The target is a bacterial acylphosphatase: MTKHVNIILEGMVQGVFFRESTLDKARELSIAGFILNQPDGSVFIEAEGDESSVATFVDWCKQGPPQANVQKCTTTDAEIKGFSEFEIHSV

The starting nanobody, numbered sequentially along its chain: QVQLQESGGGLVEAGGSLRLSCLGSGLTLSDFSLGWFRQAPGKEREFVASISWNDGKTNYADSVKGRFTISRDNAKNTVYLQMSSLKPEDTAVYYCAGDRPYTEVVWGQGTQVTVSS

Structure prediction before any mutation:
């Protein structure tokens, strides 16, 4: 079953290689979507994939790469958009 | 044009040491978190080490802790990876990268490190 979640990450999440680490993890788990840095210092992700893979991906995002400090992870279910790959987007 | 250029790779015997350098041009490396990543043939790229832009805190992958040291020289606009006690498993292309808030990550082209047994 394919699922779409939107994820907001807060804490020390920008400038810590979060976007590049997430791209690698998304490809490992066959997650499509995108990640970007938001102007308020948070990281925003849209993720689509198999329900169990999305759950694993969200759990990883709560930890992030070693240099990150994720203090809050907010997830919201949303409609499938049909992404074909995972991308890093600009603000 | 913003560029990162790695150097210092090569062939080394197991137990040996190498020092990788990464020179920034067109950017001021002190504004960036700096990191080293590596990719062995047929494997996914993996994190090796980083130094944070805001507080200088360093982090290392478990596989390299105690053997590798990241440092930077802001006057030379250069980041280093000192590698010691090298193992055949450390064989990979090593990439330098820079990240900071509100910008895209900058990558170097990579330098090959080969550790023979």
């Amino acid at each position: 079953m394919t699922k779409h979640v939107n994820i907001i990450l807060e804490g020390m999440v920008q400038g810590v290689f979060f976007r590049e680490s997430t791209l690698d993890k998304a490809r490992e788990l066959s997650i499509a979507g995108f990640i970007l840095n938001q102007p308020d210092g948070s990281v925003f992700i849209e993720a689509e994939g198999d329900e169990s893979s999305v759950a694993t991906f969200v759990d990883w995002c709560k930890q992030g790469p070693p240099q990150a400090n994720v203090q809050k992870c907010t997830t919201t279910d949303a409609e499938i958009k049909g992404f074909s790959e995972f991308e890093i987007h600009s603000v | 044009q913003v560029q990162l250029q790695e150097s210092g790779g090569g062939l080394v015997e197991a137990g040996g040491s190498l020092r990788l350098s990464c020179l920034g041009s067109g950017l001021t490396l002190s504004d960036f978190s700096l990191g080293w990543f590596r990719q062995a043939p047929g494997k996914e790229r993996e994190f090796v080490a980083s130094i944070s832009w805001n507080d200088g805190k360093t982090n290392y992958a478990d596989s390299v802790k105690g053997r590798f040291t990241i440092s930077r020289d802001n006057a030379k606009n250069t980041v280093y990876l000192q590698m010691s006690s090298l193992k055949p498993e450390d064989t990979a292309v090593y990439y330098c990268a820079g990240d900071r808030p509100y910008t895209e990550v900058v990558w170097g082209q990579g330098t090959q490190v080969t550790v023979s047994s």

Every structure and outcome here comes from computation, and none of the binding has been measured.

## Mutant 1: G35Y

The first change, G35Y, puts a large aromatic ring at the end of the binder's CDR1, where glycine only grazes the target's F17. Predicted binding is weaker, so the starting design remains the parent, the best design so far and the base for the next mutant.

The mutant has no reliable pose from which to read contacts. A reasonable guess is that tyrosine fills space that F17 needs.

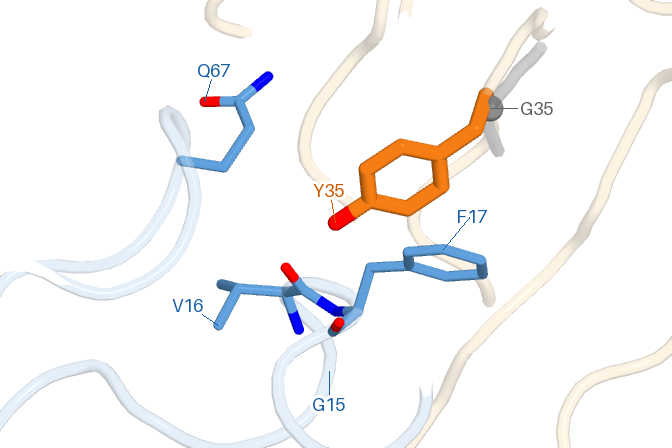
G35Y near the target's G15, V16, F17 and Q67, with the old side chain in gray, the new one in orange and target residues in blue. These views use one predicted model apiece and draw its polar contacts as dashes; the text counts only contacts that most of the models share.

## Mutant 2: L34M

One position earlier in CDR1, L34M trades a branched hydrophobic side chain for a more flexible one. The leucine makes only slight contact with the target's F17.

This time predicted binding is stronger, and the mutant becomes the parent. Methionine touches F17 just as lightly, so the contacts don't explain the gain. This position usually faces a nanobody's core, and it may affect how the loop sits.

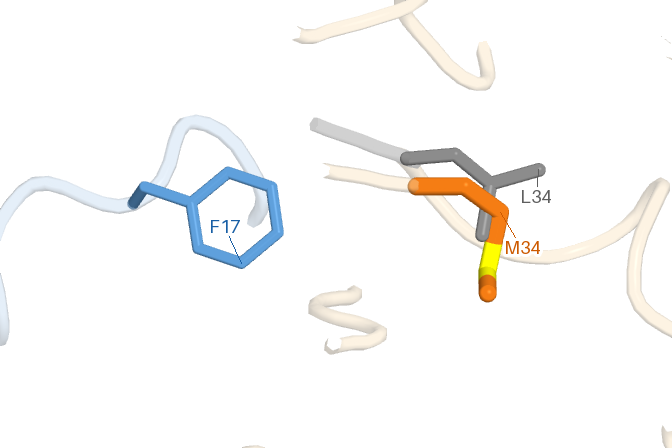
L34M and the target's F17.

## Mutant 3: S33T

The binder's S33, also in CDR1, hydrogen-bonds to the backbone of the target's G15 and rests against F17. S33T adds a methyl group while keeping the hydroxyl.

Predicted binding is about the same, and the parent stays. Threonine makes both of serine's contacts, which probably explains the tolerance. Elsewhere, the binder's Y102 gains packing against the target's Q14, while its E44 loses a salt bridge to R27 and its S50 loses packing against F17.

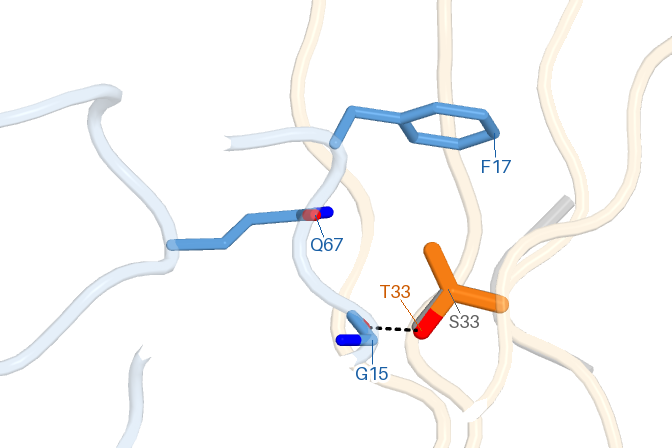
S33T with the target's G15, F17 and Q67.

## Mutant 4: D99F

D99F replaces an acid in CDR3 with an aromatic ring. The aspartate lies against the target's G15 and F17, hydrogen-bonds to the backbone of V16 and F17, and forms a salt bridge with R19. It also sits near the like charge of E20.

The result is much weaker predicted binding, with no dependable pose, and the change is dropped. A carboxylate suits a spot where backbone NH groups and an arginine converge. Phenylalanine can satisfy neither, and any relief from repulsion by E20 appears too small to compensate.

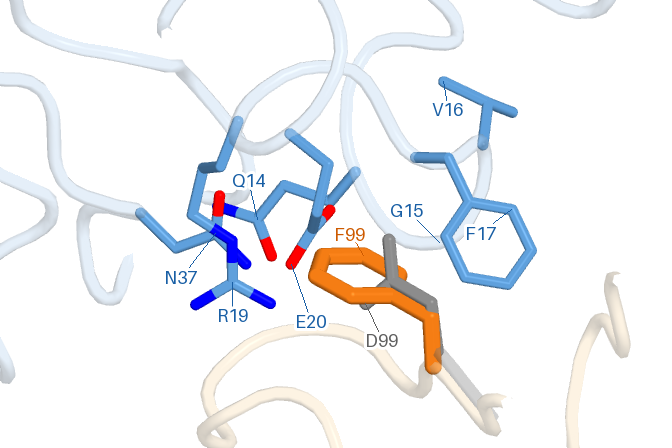
D99F overlaid on the parent's pose, with the target's Q14 through R19 region and nearby E20 and N37.

## Mutant 5: G35P

G35P places proline at the CDR1 glycine that lightly touches the target's F17. Predicted binding becomes far weaker, and glycine stays.

No convincing pose emerges. Proline restricts the backbone and removes an NH group, which could distort the binder here. Since tyrosine also loses ground, the simplest inference is that this position has little room for a side chain.

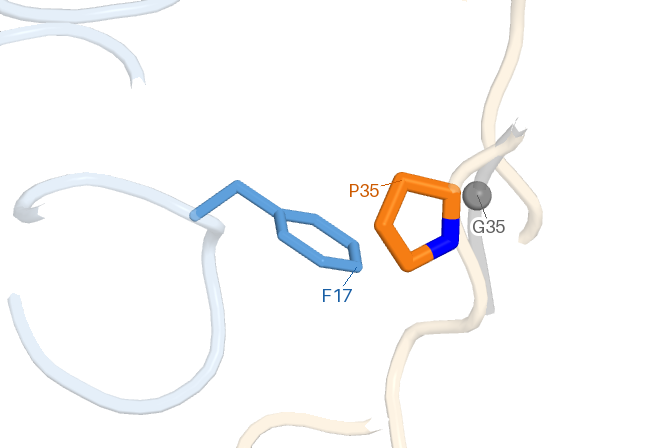
G35P laid onto the parent's pose beside the target's F17.

## Mutant 6: S50G and Y102L

This mutant combines S50G in CDR2 with Y102L in CDR3. S50 packs against the target's F17 and hydrogen-bonds to Q67. Y102 contacts P39 and G41, and its backbone hydrogen-bonds to Q14.

Together they leave predicted binding essentially unchanged, and neither is kept. G50 only brushes Q67, while L102 lies against N37 and P39 without the bond to Q14. The binder's F47 picks up the target's P66, and its W53 gains packing on M12 and a hydrogen bond to the Q14 backbone. The salt bridge from binder E44 to target R27 disappears. Gains may offset losses, but the two changes can't be judged separately.

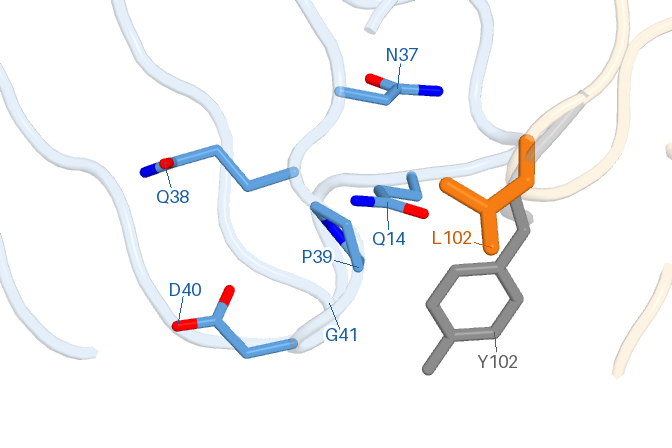
Y102L with the target's Q14 and residues N37 through G41.

## Mutant 7: V105I

V105I slightly enlarges a CDR3 side chain that just reaches the target's F17, R19 and E20. There is no real difference in predicted binding, so the parent keeps its valine.

Isoleucine does pack more closely against R19 and E20. Both are charged helix residues, however, and extra hydrocarbon probably offers them little.

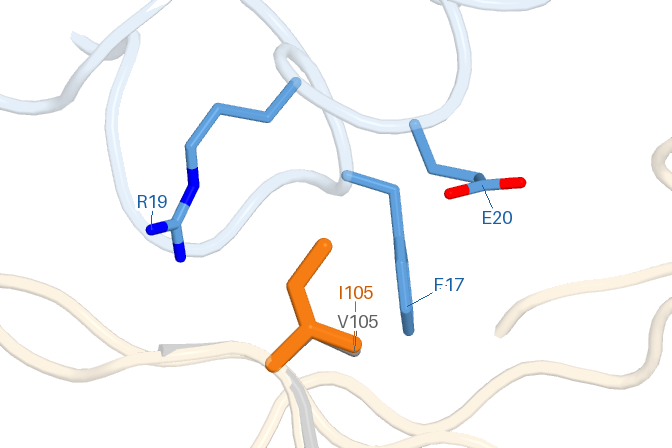
V105I beside the target's F17, R19 and E20.

## Mutant 8: D99A

D99A trims the CDR3 aspartate to a methyl group. This is the residue that bonds to the backbone of the target's V16 and F17 and pairs with R19.

Far weaker binding is predicted, again without a trustworthy pose, and D99 stays. Alanine is too small to crowd anything, so bulk cannot account for both substitutions at this position. What they share is the loss of the carboxylate, which looks like an anchor for the interface.

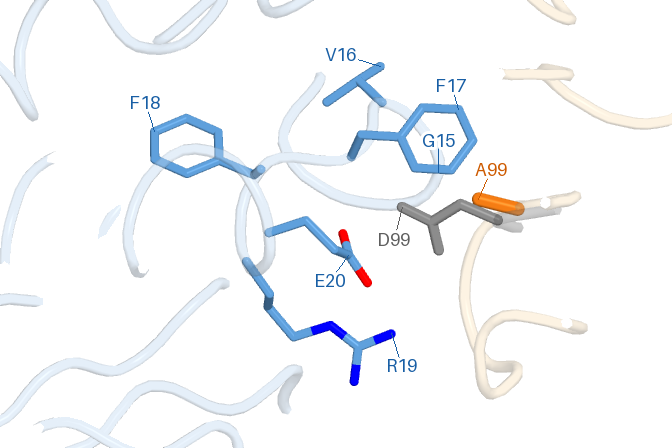
D99A with the target's residues G15 through E20.

## Mutant 9: G98K

Next door in CDR3, G98K introduces a long, positively charged side chain. The glycine has only marginal contact with the target's F17.

Predicted binding comes out much weaker, and the change is discarded. With no credible pose, the cause is uncertain. Lysine may not fit, or the loop may need glycine's flexibility to position D99. As at position 35, a residue with little direct contact can still matter greatly.

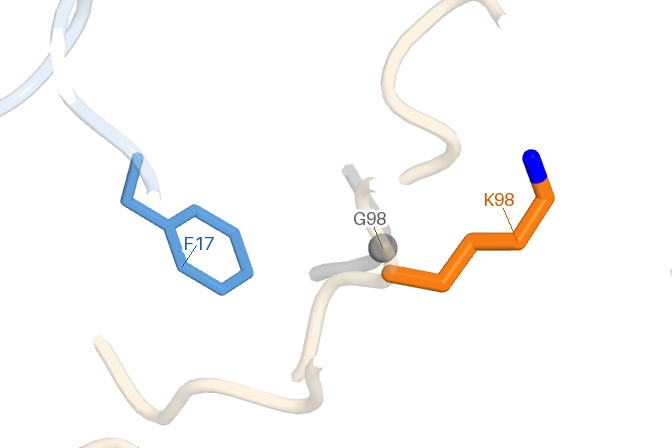
G98K and the target's F17.

## Mutant 10: S33T and V105T

Here S33T in CDR1 returns alongside V105T in CDR3. S33 bonds to the target's G15 backbone and packs against F17, while V105 skims F17, R19 and E20.

The pair gives stronger predicted binding, and both changes enter the parent. T33 preserves serine's contacts, and T105 now hydrogen-bonds to R19 and E20. Because S33T alone made no difference to the same parent, V105T is the likely source, though the two could cooperate. Threonine is about the size of valine, but its hydroxyl can both donate and accept hydrogen bonds. That seems to suit these charged neighbors better than isoleucine's added bulk.

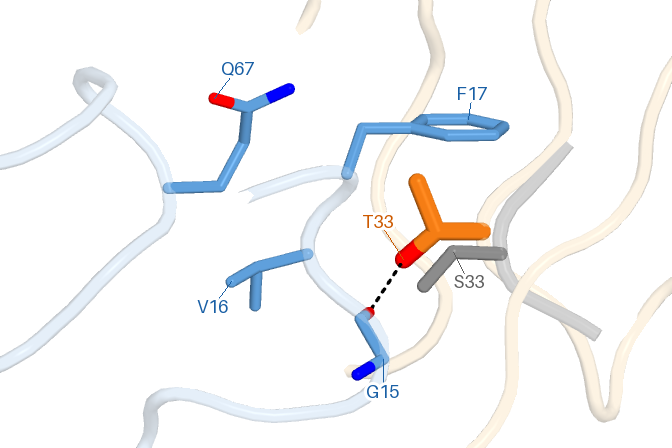
S33T with the target's G15, V16, F17 and Q67.

## Mutant 11: S50Y and Y102N

S50Y adds a ring in CDR2, and Y102N removes one from CDR3. In the current parent, S50 touches the target's F17 and hydrogen-bonds to Q67. Y102 lies against G41 and makes its backbone bond to Q14.

Predicted binding holds roughly level, and the parent is retained. Y50 packs against F17 and Q67 and bonds to the Q67 backbone. N102 keeps the bond to Q14, which needs no particular side chain, but gives up G41. Both changes may be harmless, or their effects may cancel.

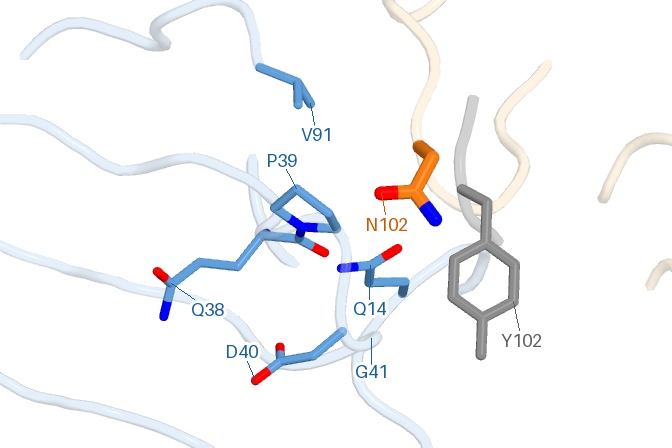
Y102N with the target's Q14, Q38 through G41, and V91.

## Mutant 12: R100E

R100E reverses a charge in CDR3, at an arginine that makes only glancing contact with the target's G15. The mutant is predicted to bind more weakly, so arginine stays.

E100 comes near G15, R19 and N37 but forms no salt bridge. The binder's Y102 loses both its bond to Q14 and its packing on G41. New contacts appear too: the backbones of binder K57 and P101 bond to the target's Q67 and N37, respectively, and W107 meets E20. A second acid beside D99 may shift CDR3 at a cost these additions don't cover.

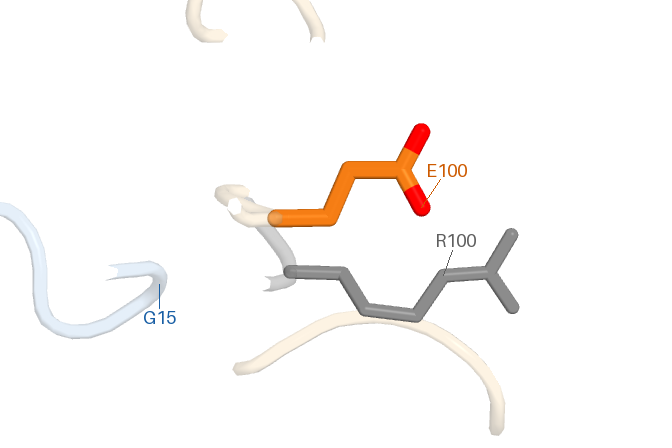
R100E near the target's G15.

## Mutant 13: S52I

In CDR2, S52I exchanges a small polar side chain for a larger hydrophobic one. The serine scarcely reaches the target's Q67.

Predicted binding is far stronger, making this the new parent. I52 packs against Q67, the binder's N59 does too, and the K57 backbone hydrogen-bonds to it. Farther away, the binder's W107 gains contact with the target's E20. Glutamine has a polar tip but a hydrocarbon stem, and isoleucine probably fills a gap beside it, helping CDR2 settle against this target loop.

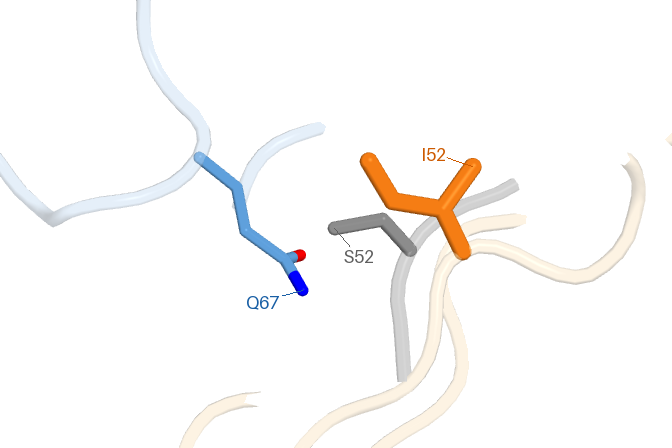
S52I and the target's Q67.

## Mutant 14: M34L and Y102I

M34L restores the original CDR1 leucine, and Y102I puts a branched side chain in CDR3. M34 lightly touches the target's F17. Y102 packs against P39 and G41 and bonds through its backbone to Q14.

The combination makes predicted binding much weaker, and both changes are dropped. L34 still grazes F17, and I102 keeps Q14 and P39, losing only G41. That small difference hardly explains so large a fall. Undoing the earlier benefit of methionine may contribute, as may branching close to the CDR3 backbone, but this mutant doesn't separate them.

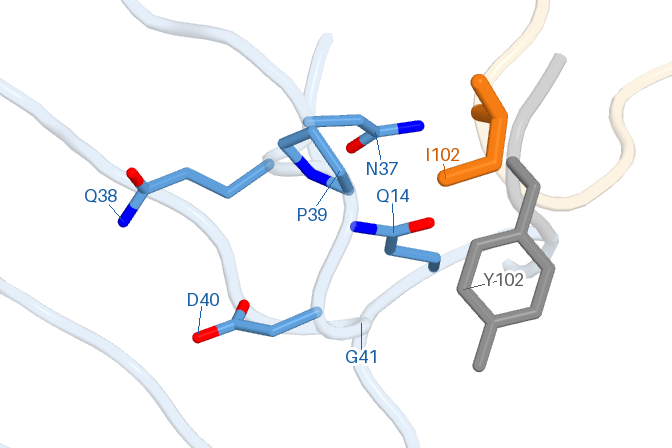
Y102I with the target's Q14 and residues N37 through G41.

## Mutant 15: E104D

E104D shortens a CDR3 acid by one carbon. The glutamate hydrogen-bonds to S90, near the target's C terminus.

Stronger binding is predicted, and D104 is carried forward. The aspartate packs against S90 and hydrogen-bonds to the backbone of V91. The charge is the same, so the benefit likely comes from geometry: a shorter side chain can fit closer and has less flexibility to lose on binding.

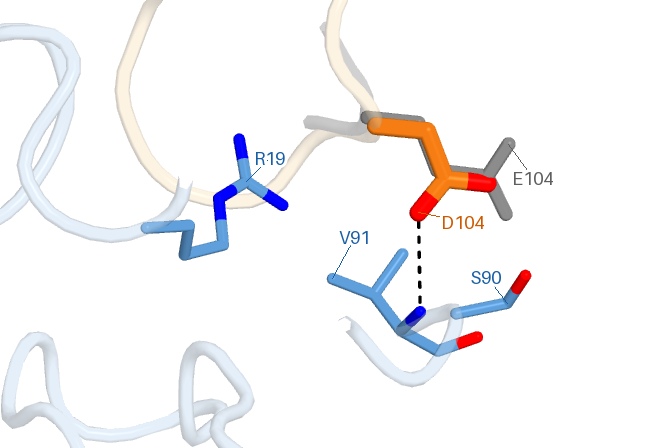
E104D with the target's R19, S90 and V91.

## Mutant 16: T103K

T103K lengthens a CDR3 side chain and gives it a positive charge. The threonine hydrogen-bonds to the target's R19 through its own backbone.

Predicted binding hardly moves, and the parent stays. K103 makes the same backbone bond and adds no new contact, which suggests the side chain contributes little here.

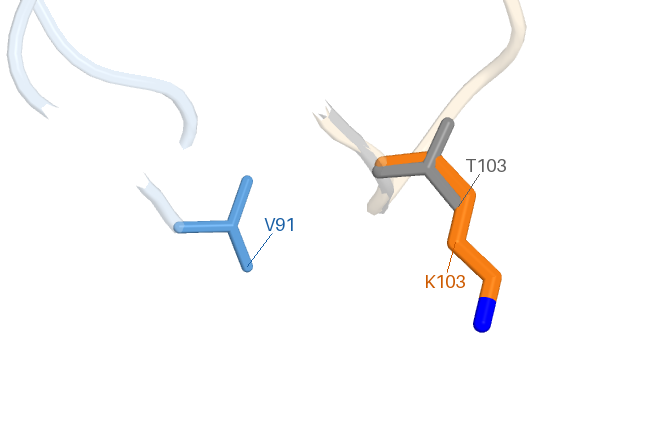
T103K near the target's V91.

## The best design and what the target wants

The best design overall is mutant 15, which carries S33T, L34M, S52I, E104D and V105T. It has a confidently modelled interface and far stronger predicted binding than the start: QVQLQESGGGLVEAGGSLRLSCLGSGLTLSDFTMGWFRQAPGKEREFVASIIWNDGKTNYADSVKGRFTISRDNAKNTVYLQMSSLKPEDTAVYYCAGDRPYTDTVWGQGTQVTVSS

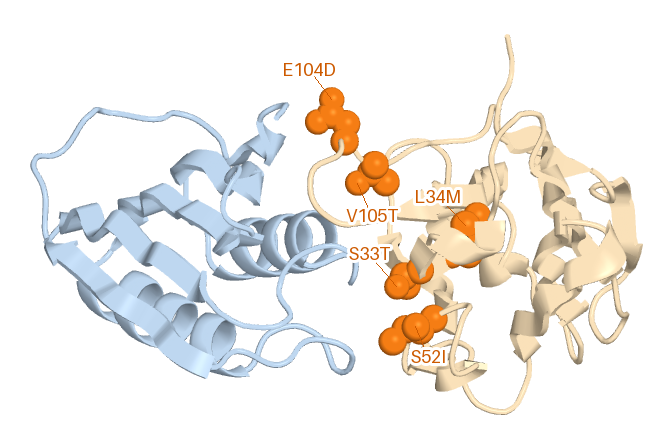
The final complex, with the target in pale blue, the binder in pale orange and side chains that differ from the start as orange spheres.

The predictions favor a binder built around the target's G15–F17 loop and the R19 just beyond it. Aspartate at binder position 99 engages both the loop backbone and the arginine. The binder's T33, F37, S50 and A97 pack around F17, with serine or threonine serving at 33. Methionine is preferred to leucine at 34, for reasons the contacts don't reveal.

Around that center, the models favor hydrophobic isoleucine at 52 against the target's Q67, a small hydroxyl-bearing side chain at 105 for R19 and E20, and a short acid at 104 for S90 and V91. Position 103 works through its backbone and accepts threonine or lysine. Positions 50 and 102 tolerate some paired substitutions, though none beats serine and tyrosine.

The predictions argue against removing the carboxylate at 99, replacing the glycines at 35 and 98, putting an acid at 100, or combining leucine at 34 with isoleucine at 102.